Interviewer: How does an antibody grip a surface where charged side chains, exposed backbone and hydrophobic patches sit side by side? Our target is an endonuclease domain-containing protein from Alphaproteobacteria.

Its sequence: MTPQEVELWVQLKYLNRHGHHFRRQVAIDGYIVDFAEFGQKLIIEVDGSQHGFAKGEASDRIRDAYFFEAGFRVLRFWNNEVDRNMDGVFDTVLAALPPSGAPGSRPGSPPSPQRGKD

The starting antibody Fv, numbered sequentially along each chain: VH: QVQLVQSGAEVKKPGASVKVSCKASGYTITDYYMHWVRQAPGQGLEWMGYIRRVLGKGKYHQNFKDRVTMTRDTSISTAYMELSRLRSDDTAVYYCARSLERQSPFKGMAYWGQGTTVTVSS VL: DIVMSQSPSSLSASVGDRVTITCKSSQSIYYRGHGQNLLAWYQQKPGKSPKLLIYWASTRASGVPDRFSGSGSGTDFTLTISSLQPEDFATYYCQQSFNGYTFGQGTKLEIK

Folding the sequences together gives this model.
Amino acid sequence: MTPQEVELWVQLKYLNRHGHHFRRQVAIDGYIVDFAEFGQKLIIEVDGSQHGFAKGEASDRIRDAYFFEAGFRVLRFWNNEVDRNMDGVFDTVLAALPPSGAPGSRPGSPPSPQRGKD
Amino acid sequence: QVQLVQSGAEVKKPGASVKVSCKASGYTITDYYMHWVRQAPGQGLEWMGYIRRVLGKGKYHQNFKDRVTMTRDTSISTAYMELSRLRSDDTAVYYCARSLERQSPFKGMAYWGQGTTVTVSS
Amino acid sequence: DIVMSQSPSSLSASVGDRVTITCKSSQSIYYRGHGQNLLAWYQQKPGKSPKLLIYWASTRASGVPDRFSGSGSGTDFTLTISSLQPEDFATYYCQQSFNGYTFGQGTKLEIK
């Protein structure tokens, strides 16, 4: 896992304490995705492309079309978005999940973006 | 139908605190982000922070991080912004503003309170 | 902070004119998470709260007249009023919502 994936995983583990079931490095039909939440059919990818969107986006569109046909939603972020705007990345993931009161949720403060792993 | 009604004008001395309320009606307050924005006399708009719809504390702009607290009381559909250690340059109109989009803060601020004038003078 | 620079600071125009206001960010505000440039435009009349006009650079908010349009990407954005009306006298602000939600300094539009 890249440093950015490690930091995002901290946030996703916080969401798991609030009734969600994110997993990391998940194999789906011959693809390996960075994170998945199967209950919501949500995939999260963090890409290291600092070269813009040309080559990576074409491959991503093919892969995303495959997952769309399988009923998944795919959220994609660049490493620099995780580095520069973890709060925005977290807010994007949160918006893709059920509203407050999801089964199994416990109240609590979200972890700081600067908190350590685990 | 969405309405944000803020508390009345306040006059404070330097070093004091102010707590502005924003009562929301026409929607469920936990479905949307609430932003706070201020405007000093003759000046532009300055974003102070937001409180997330769920899951805890808000995000504050670095200029206010040590002095601002944003909270809400869902039982009375009211958001609050408290600014401590007031200075004369905190004199401004303070607005609450609800995000346009349910559950997300990325489409701008569609509904605004009427503003609360806070005057800080000795 | 992402600095938002508006141009011009003020302008005068006549009813019926086409008006363009520019906004430049100190860094790209394109957000891959939504595939959008996270820029909004607001109108504020004296003594009133701001009104959202445009979000995501080019999407008009509900109830905003067709004469208002937004364009641009990355760091360079414009608000265009295609046929200025008397009620369009106001100050206009751009705002980024990528990180820190900073506003431009404003553009005051005066009707001749």

Designer: Burying a polar group strips away its water, so a binder generally has to supply a replacement partner. Every structure here is a model, and every effect on binding is computed from those models rather than measured.

Interviewer: Heavy-chain Phe106, in CDR-H3, lies against the target's helical Gly88, Asp91 and Thr92. Is binding preserved in the F106I variant?

Designer: No, predicted binding is greatly reduced, and no reliable pose emerges. Isoleucine is also hydrophobic, so the ring's broad, flat shape probably matters.

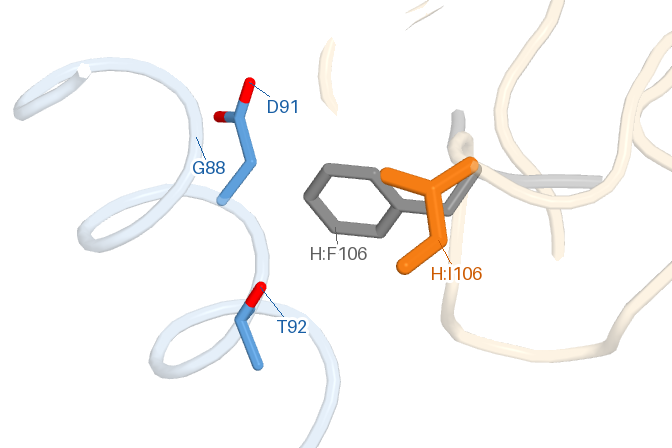
Heavy-chain F106I, with the old side chain gray, the new one orange, and target Gly88, Asp91 and Thr92 blue. In every panel, a dashed line is a polar contact in that particular model; some don't hold up in repeat predictions, and the text doesn't count them.

Interviewer: Does heavy-chain F106P, at that same helix contact, undermine what the parent sequence does well?

Designer: Yes, severely, in the prediction. Again the placement is uncertain. Proline removes the aromatic face and may also distort the loop.

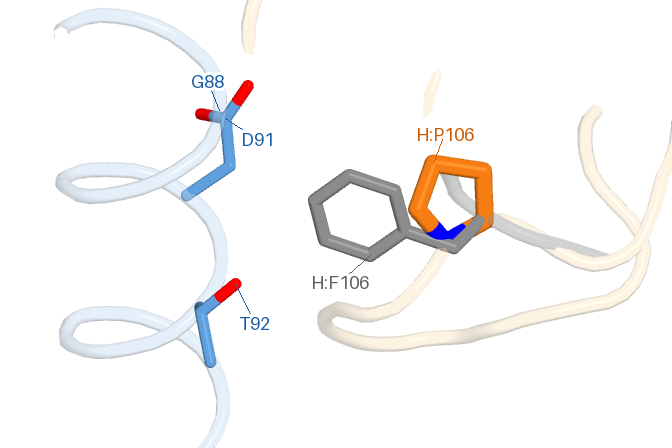
Heavy-chain F106P overlaid on the parent pose, with target Gly88, Asp91 and Thr92.

Interviewer: Light-chain Arg32, in CDR-L1, forms salt bridges with target Asp47 and Asp60 and rests against Arg76, Phe77 and Trp78. Does R32Y make the antibody bind better?

Designer: No, it is predicted to bind far worse, with no trustworthy pose. Tyrosine cannot replace the charge pairing, which may outweigh any repulsion from target Arg76.

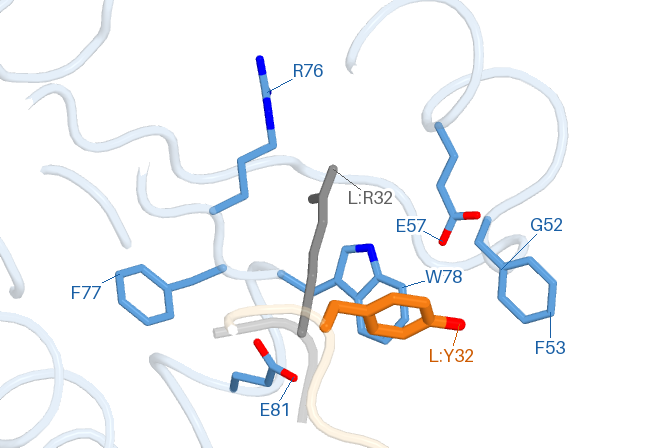
Light-chain R32Y overlaid on the parent pose, near target Arg76, Phe77, Trp78 and Glu81.

Interviewer: Heavy-chain Tyr33, in CDR-H1, both touches and hydrogen-bonds to target Asp91. Is binding enhanced by Y33N?

Designer: No, modelled binding is diminished. Asparagine makes no lasting target contact, and heavy-chain Phe106 loses its packing against Asp91. The shorter side chain probably cannot reach the carboxylate.

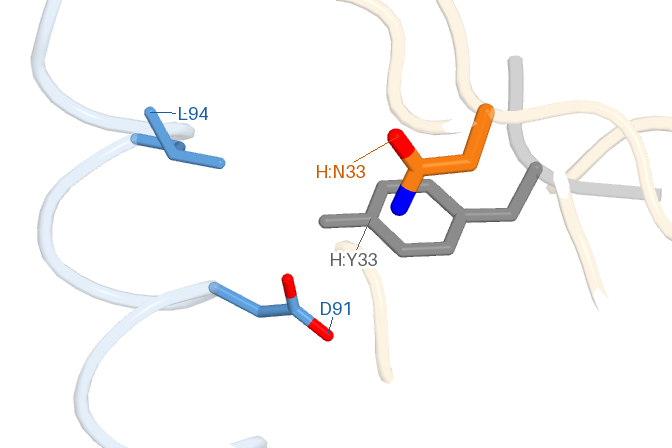
Heavy-chain Y33N beside target Asp91 and Leu94.

Interviewer: Light-chain Gly33 makes a backbone-to-backbone hydrogen bond with Arg76, on a target strand. Is G33N a help, a hindrance, or neither?

Designer: A predicted help, so this variant becomes the parent sequence. Asparagine bonds to the Arg76 backbone and also meets target Thr92, plausibly filling space that glycine leaves empty. Elsewhere, heavy-chain Arg53 gains contacts with the target's Leu97 to Pro99 loop, while some CDR-L1 contacts lapse.

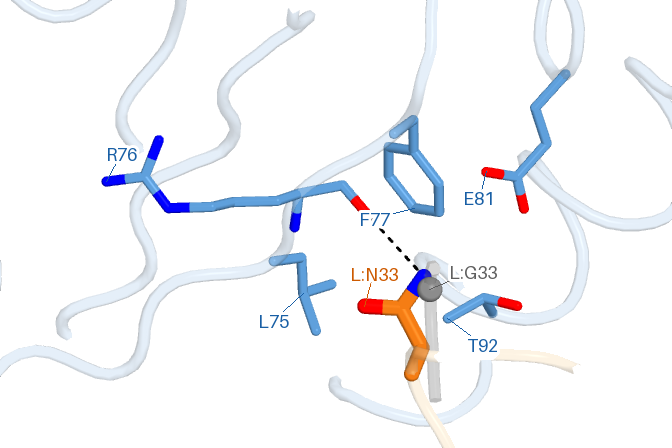
Light-chain G33N among target Leu75, Arg76, Phe77 and Thr92.

Interviewer: Light-chain N33Q lengthens that link between target Arg76 and Thr92. Is binding preserved?

Designer: Yes, essentially preserved in the prediction. Glutamine keeps both contacts and adds target Leu75, suggesting room for a longer amide but little reward. Asparagine stays.

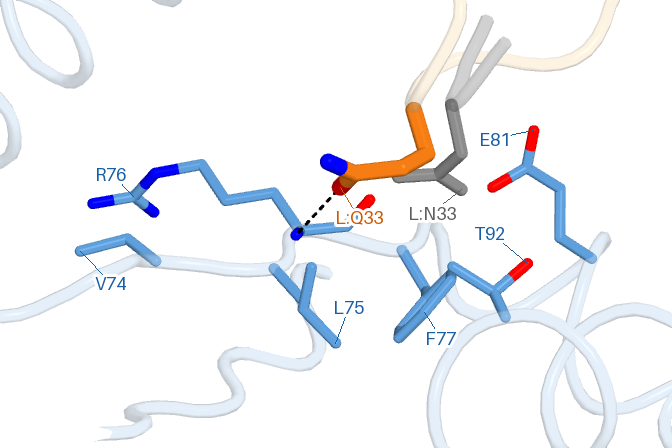
Light-chain N33Q with target Leu75, Arg76 and Thr92.

Interviewer: Heavy-chain Tyr33 bonds to target Asp91, and light-chain Arg32 pairs with target Asp47. Does combining heavy-chain Y33N with light-chain R32Q undermine the parent sequence?

Designer: Yes, computed binding falls sharply, and no dependable pose remains. Y33N alone does less harm in the starting design, so losing the arginine's charge probably adds to the damage, though R32Q is not isolated here.

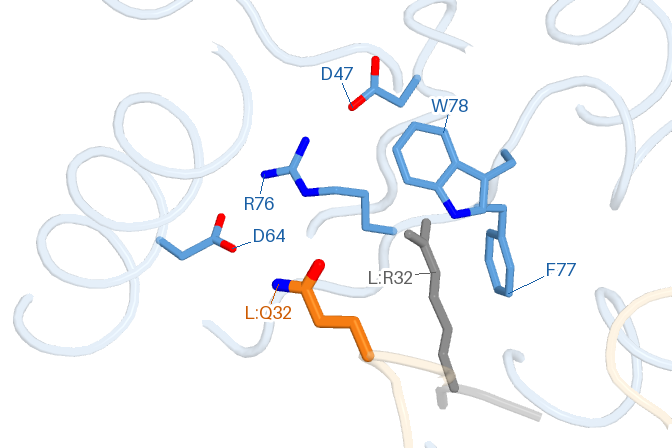
Light-chain R32Q near target Asp47, Arg76, Phe77 and Trp78.

Interviewer: Heavy-chain Arg52, in CDR-H2, forms salt bridges with target Asp87 and Asp91 and touches Phe90. Does R52N improve binding?

Designer: No, predicted binding stays about the same, and arginine is kept. Asparagine hydrogen-bonds to Asp91, while heavy-chain Arg53 loses contacts with the target loop. A neutral donor may be enough here.

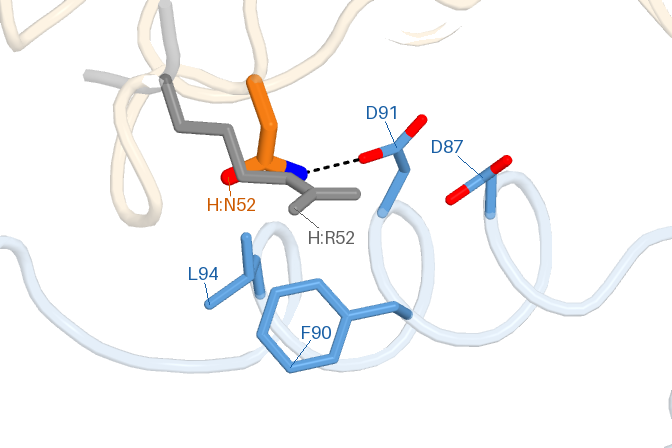
Heavy-chain R52N with target Asp87, Phe90 and Asp91.

Interviewer: Light-chain Phe98, in CDR-L3, bonds through its backbone to target Asn85. Is binding enhanced by F98Y?

Designer: No, it is essentially unaltered in the model, so phenylalanine stays. The backbone bond persists, and the added hydroxyl apparently finds no useful partner.

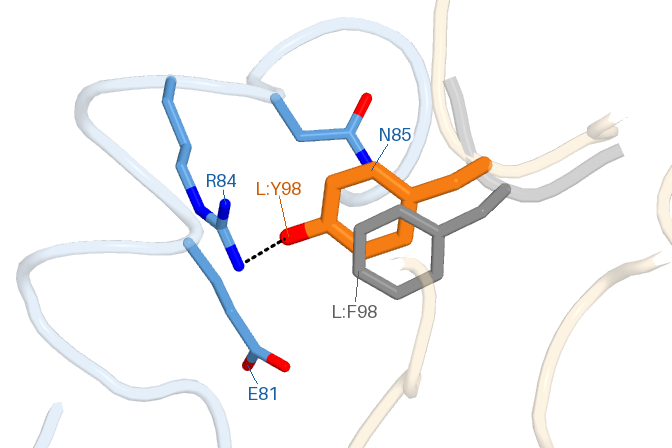
Light-chain F98Y beside target Glu81, Arg84 and Asn85.

Interviewer: Heavy-chain Phe106 now rests on target Asp91 and Thr92. What is your verdict on F106N: help, hindrance, or neither?

Designer: A large hindrance to predicted binding. Asparagine holds no steady contact and the pose shifts, with light-chain Gln27 and Ser28 engaging target Arg84 and heavy-chain Arg53 losing hydrogen bonds. Taken with isoleucine and proline, this suggests that the aromatic ring seats the antibody on the helix.

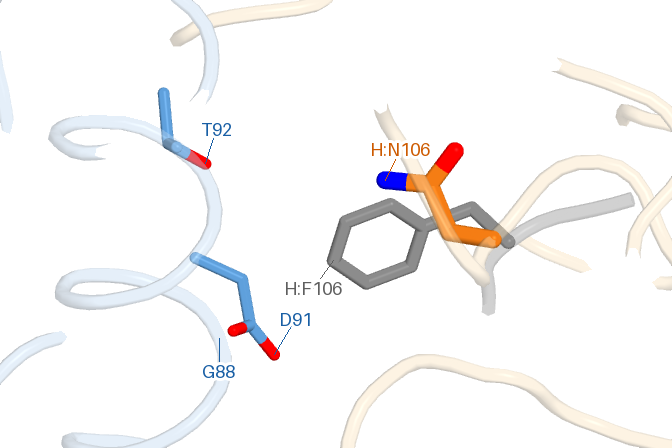
Heavy-chain F106N with target Gly88, Asp91 and Thr92.

Interviewer: Light-chain Asn33 touches target Thr92 and bonds to the Arg76 backbone. Is binding preserved in the N33L variant?

Designer: Yes, expected binding is essentially preserved, and the parent sequence stands. Leucine leans on target Phe77 instead, while light-chain Arg32 switches its salt bridge from target Asp47 to Glu81. Occupying this space may matter more than the hydrogen bond.

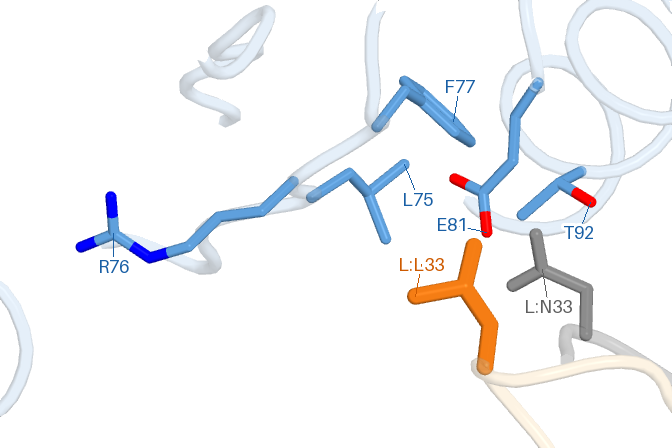
Light-chain N33L among target Arg76, Phe77, Glu81 and Thr92.

Interviewer: Heavy-chain Tyr50, in CDR-H2, hydrogen-bonds to target Asp91. Does Y50F undermine binding?

Designer: Yes, it is predicted to. Phenylalanine only grazes Asp91. Since the mutation removes just the hydroxyl, the lost hydrogen bond is the likely cause.

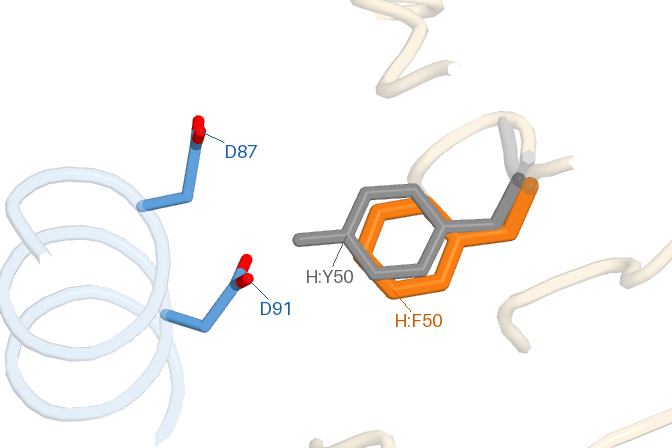
Heavy-chain Y50F near target Asp87 and Asp91.

Interviewer: Take that tyrosine at target Asp91 together with the light-chain asparagine at target Arg76 and Thr92. Do heavy-chain Y50K and light-chain N33M make the antibody bind better?

Designer: No, computed binding stays about level, and neither is carried forward. Lysine forms salt bridges with target Asp87 and Asp91, and methionine nestles among Leu75, Arg76, Phe77 and Thr92. Lysine may supply the polar partner that phenylalanine cannot, but one mutation could also be masking the other.

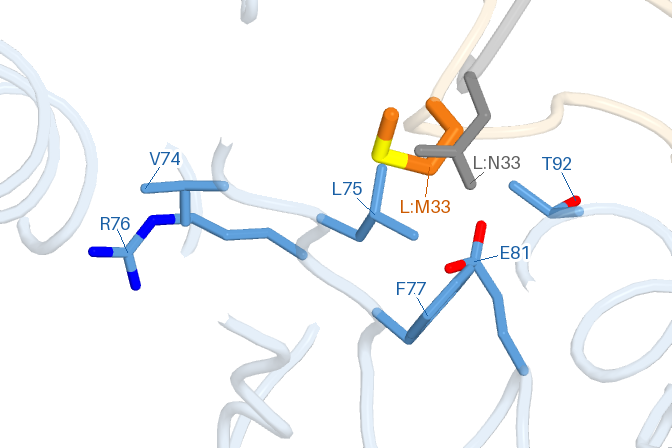
Light-chain N33M with target Leu75, Arg76, Phe77 and Thr92.

Interviewer: Heavy-chain Arg53, in CDR-H2, hydrogen-bonds to the target backbone at Leu94, Leu97, Pro98 and Pro99. Is binding enhanced by R53T?

Designer: Yes, predicted binding is enhanced, and R53T joins the parent sequence. Threonine has no consistent target contact itself, but heavy-chain Tyr33 and Arg52 now reach target Leu94, and heavy-chain Leu55 reaches target Leu15. Perhaps a smaller residue lets its neighbors settle closer, though the contacts do not fully explain the gain.

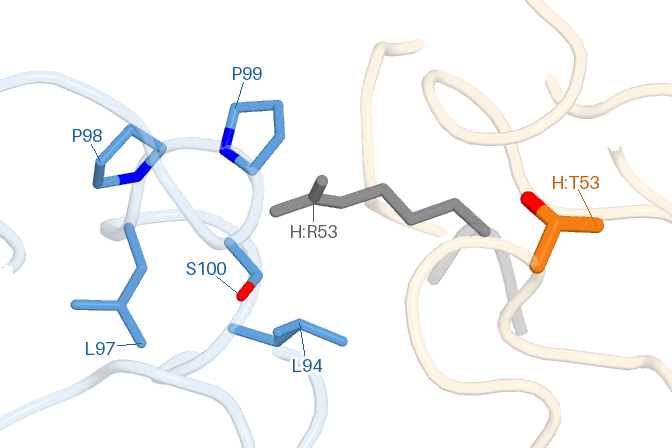
Heavy-chain R53T beside target Leu94, Leu97, Pro98 and Pro99.

Interviewer: Heavy-chain Arg102, in CDR-H3, bonds to the target's Leu97 backbone and touches Pro99, while light-chain His34, in CDR-L1, has no stable contact. Are heavy-chain R102Q and light-chain H34F together a help, a hindrance, or neither?

Designer: A help, by prediction, and both are kept. Glutamine retains the Pro99 contact without the hydrogen bond. The new phenylalanine and light-chain Tyr31 both settle against target Thr92, although some CDR-H2 packing is lost. Covering Thr92 with aromatic rings may contribute, but neither mutation can take the credit alone.

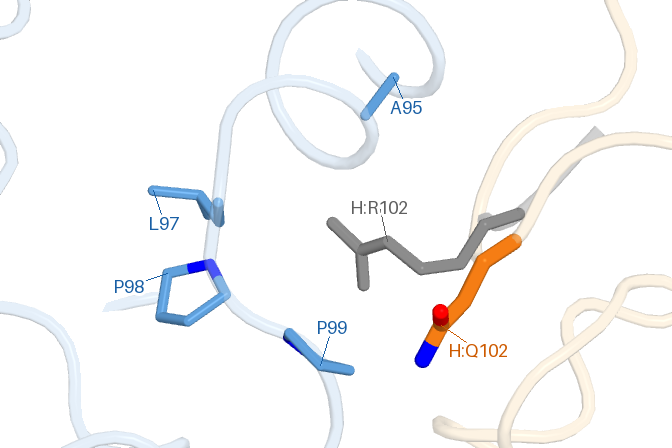
Heavy-chain R102Q near target Ala95, Leu97, Pro98 and Pro99.

Interviewer: Which design comes out best overall?

Designer: The one carrying heavy-chain R53T and R102Q with light-chain G33N and H34F. It is predicted to bind far better than the start, with a confidently modelled interface.

Its sequence: VH: QVQLVQSGAEVKKPGASVKVSCKASGYTITDYYMHWVRQAPGQGLEWMGYIRTVLGKGKYHQNFKDRVTMTRDTSISTAYMELSRLRSDDTAVYYCARSLEQQSPFKGMAYWGQGTTVTVSS VL: DIVMSQSPSSLSASVGDRVTITCKSSQSIYYRNFGQNLLAWYQQKPGKSPKLLIYWASTRASGVPDRFSGSGSGTDFTLTISSLQPEDFATYYCQQSFNGYTFGQGTKLEIK

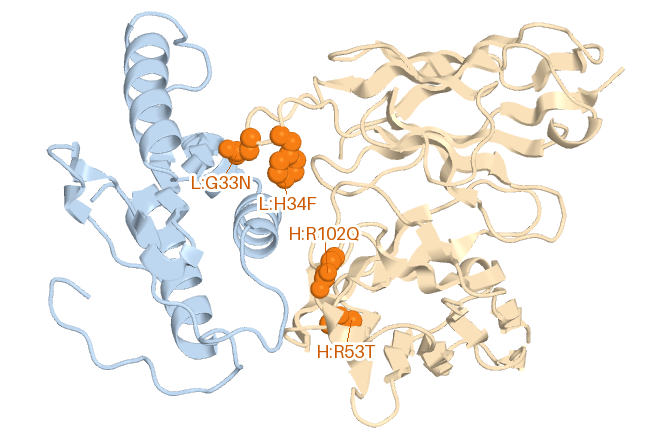
The whole final complex, with the target pale blue, the antibody pale orange, and side chains that differ from the start as orange spheres.

Interviewer: So what does this target want from a binder?

Designer: The predictions favor a grip centered on target Asp91 and Thr92. That means a flat aromatic ring at heavy-chain 106, with hydrogen-bond donors that reach Asp91 from heavy-chain 33, 50 and 52. Tyrosine suits the first two, and either arginine or asparagine serves at 52. Over the target's strands, they favor arginine at light-chain 32, within reach of an acidic partner, and a side chain at light-chain 33, whether amide or hydrophobic. They also favor threonine over arginine at heavy-chain 53, and heavy-chain Gln102 paired with light-chain Phe34.

They argue against giving up the ring of heavy-chain Phe106, the reach of heavy-chain Tyr33 or the charge of light-chain Arg32, and against leaving heavy-chain 50 without a donor.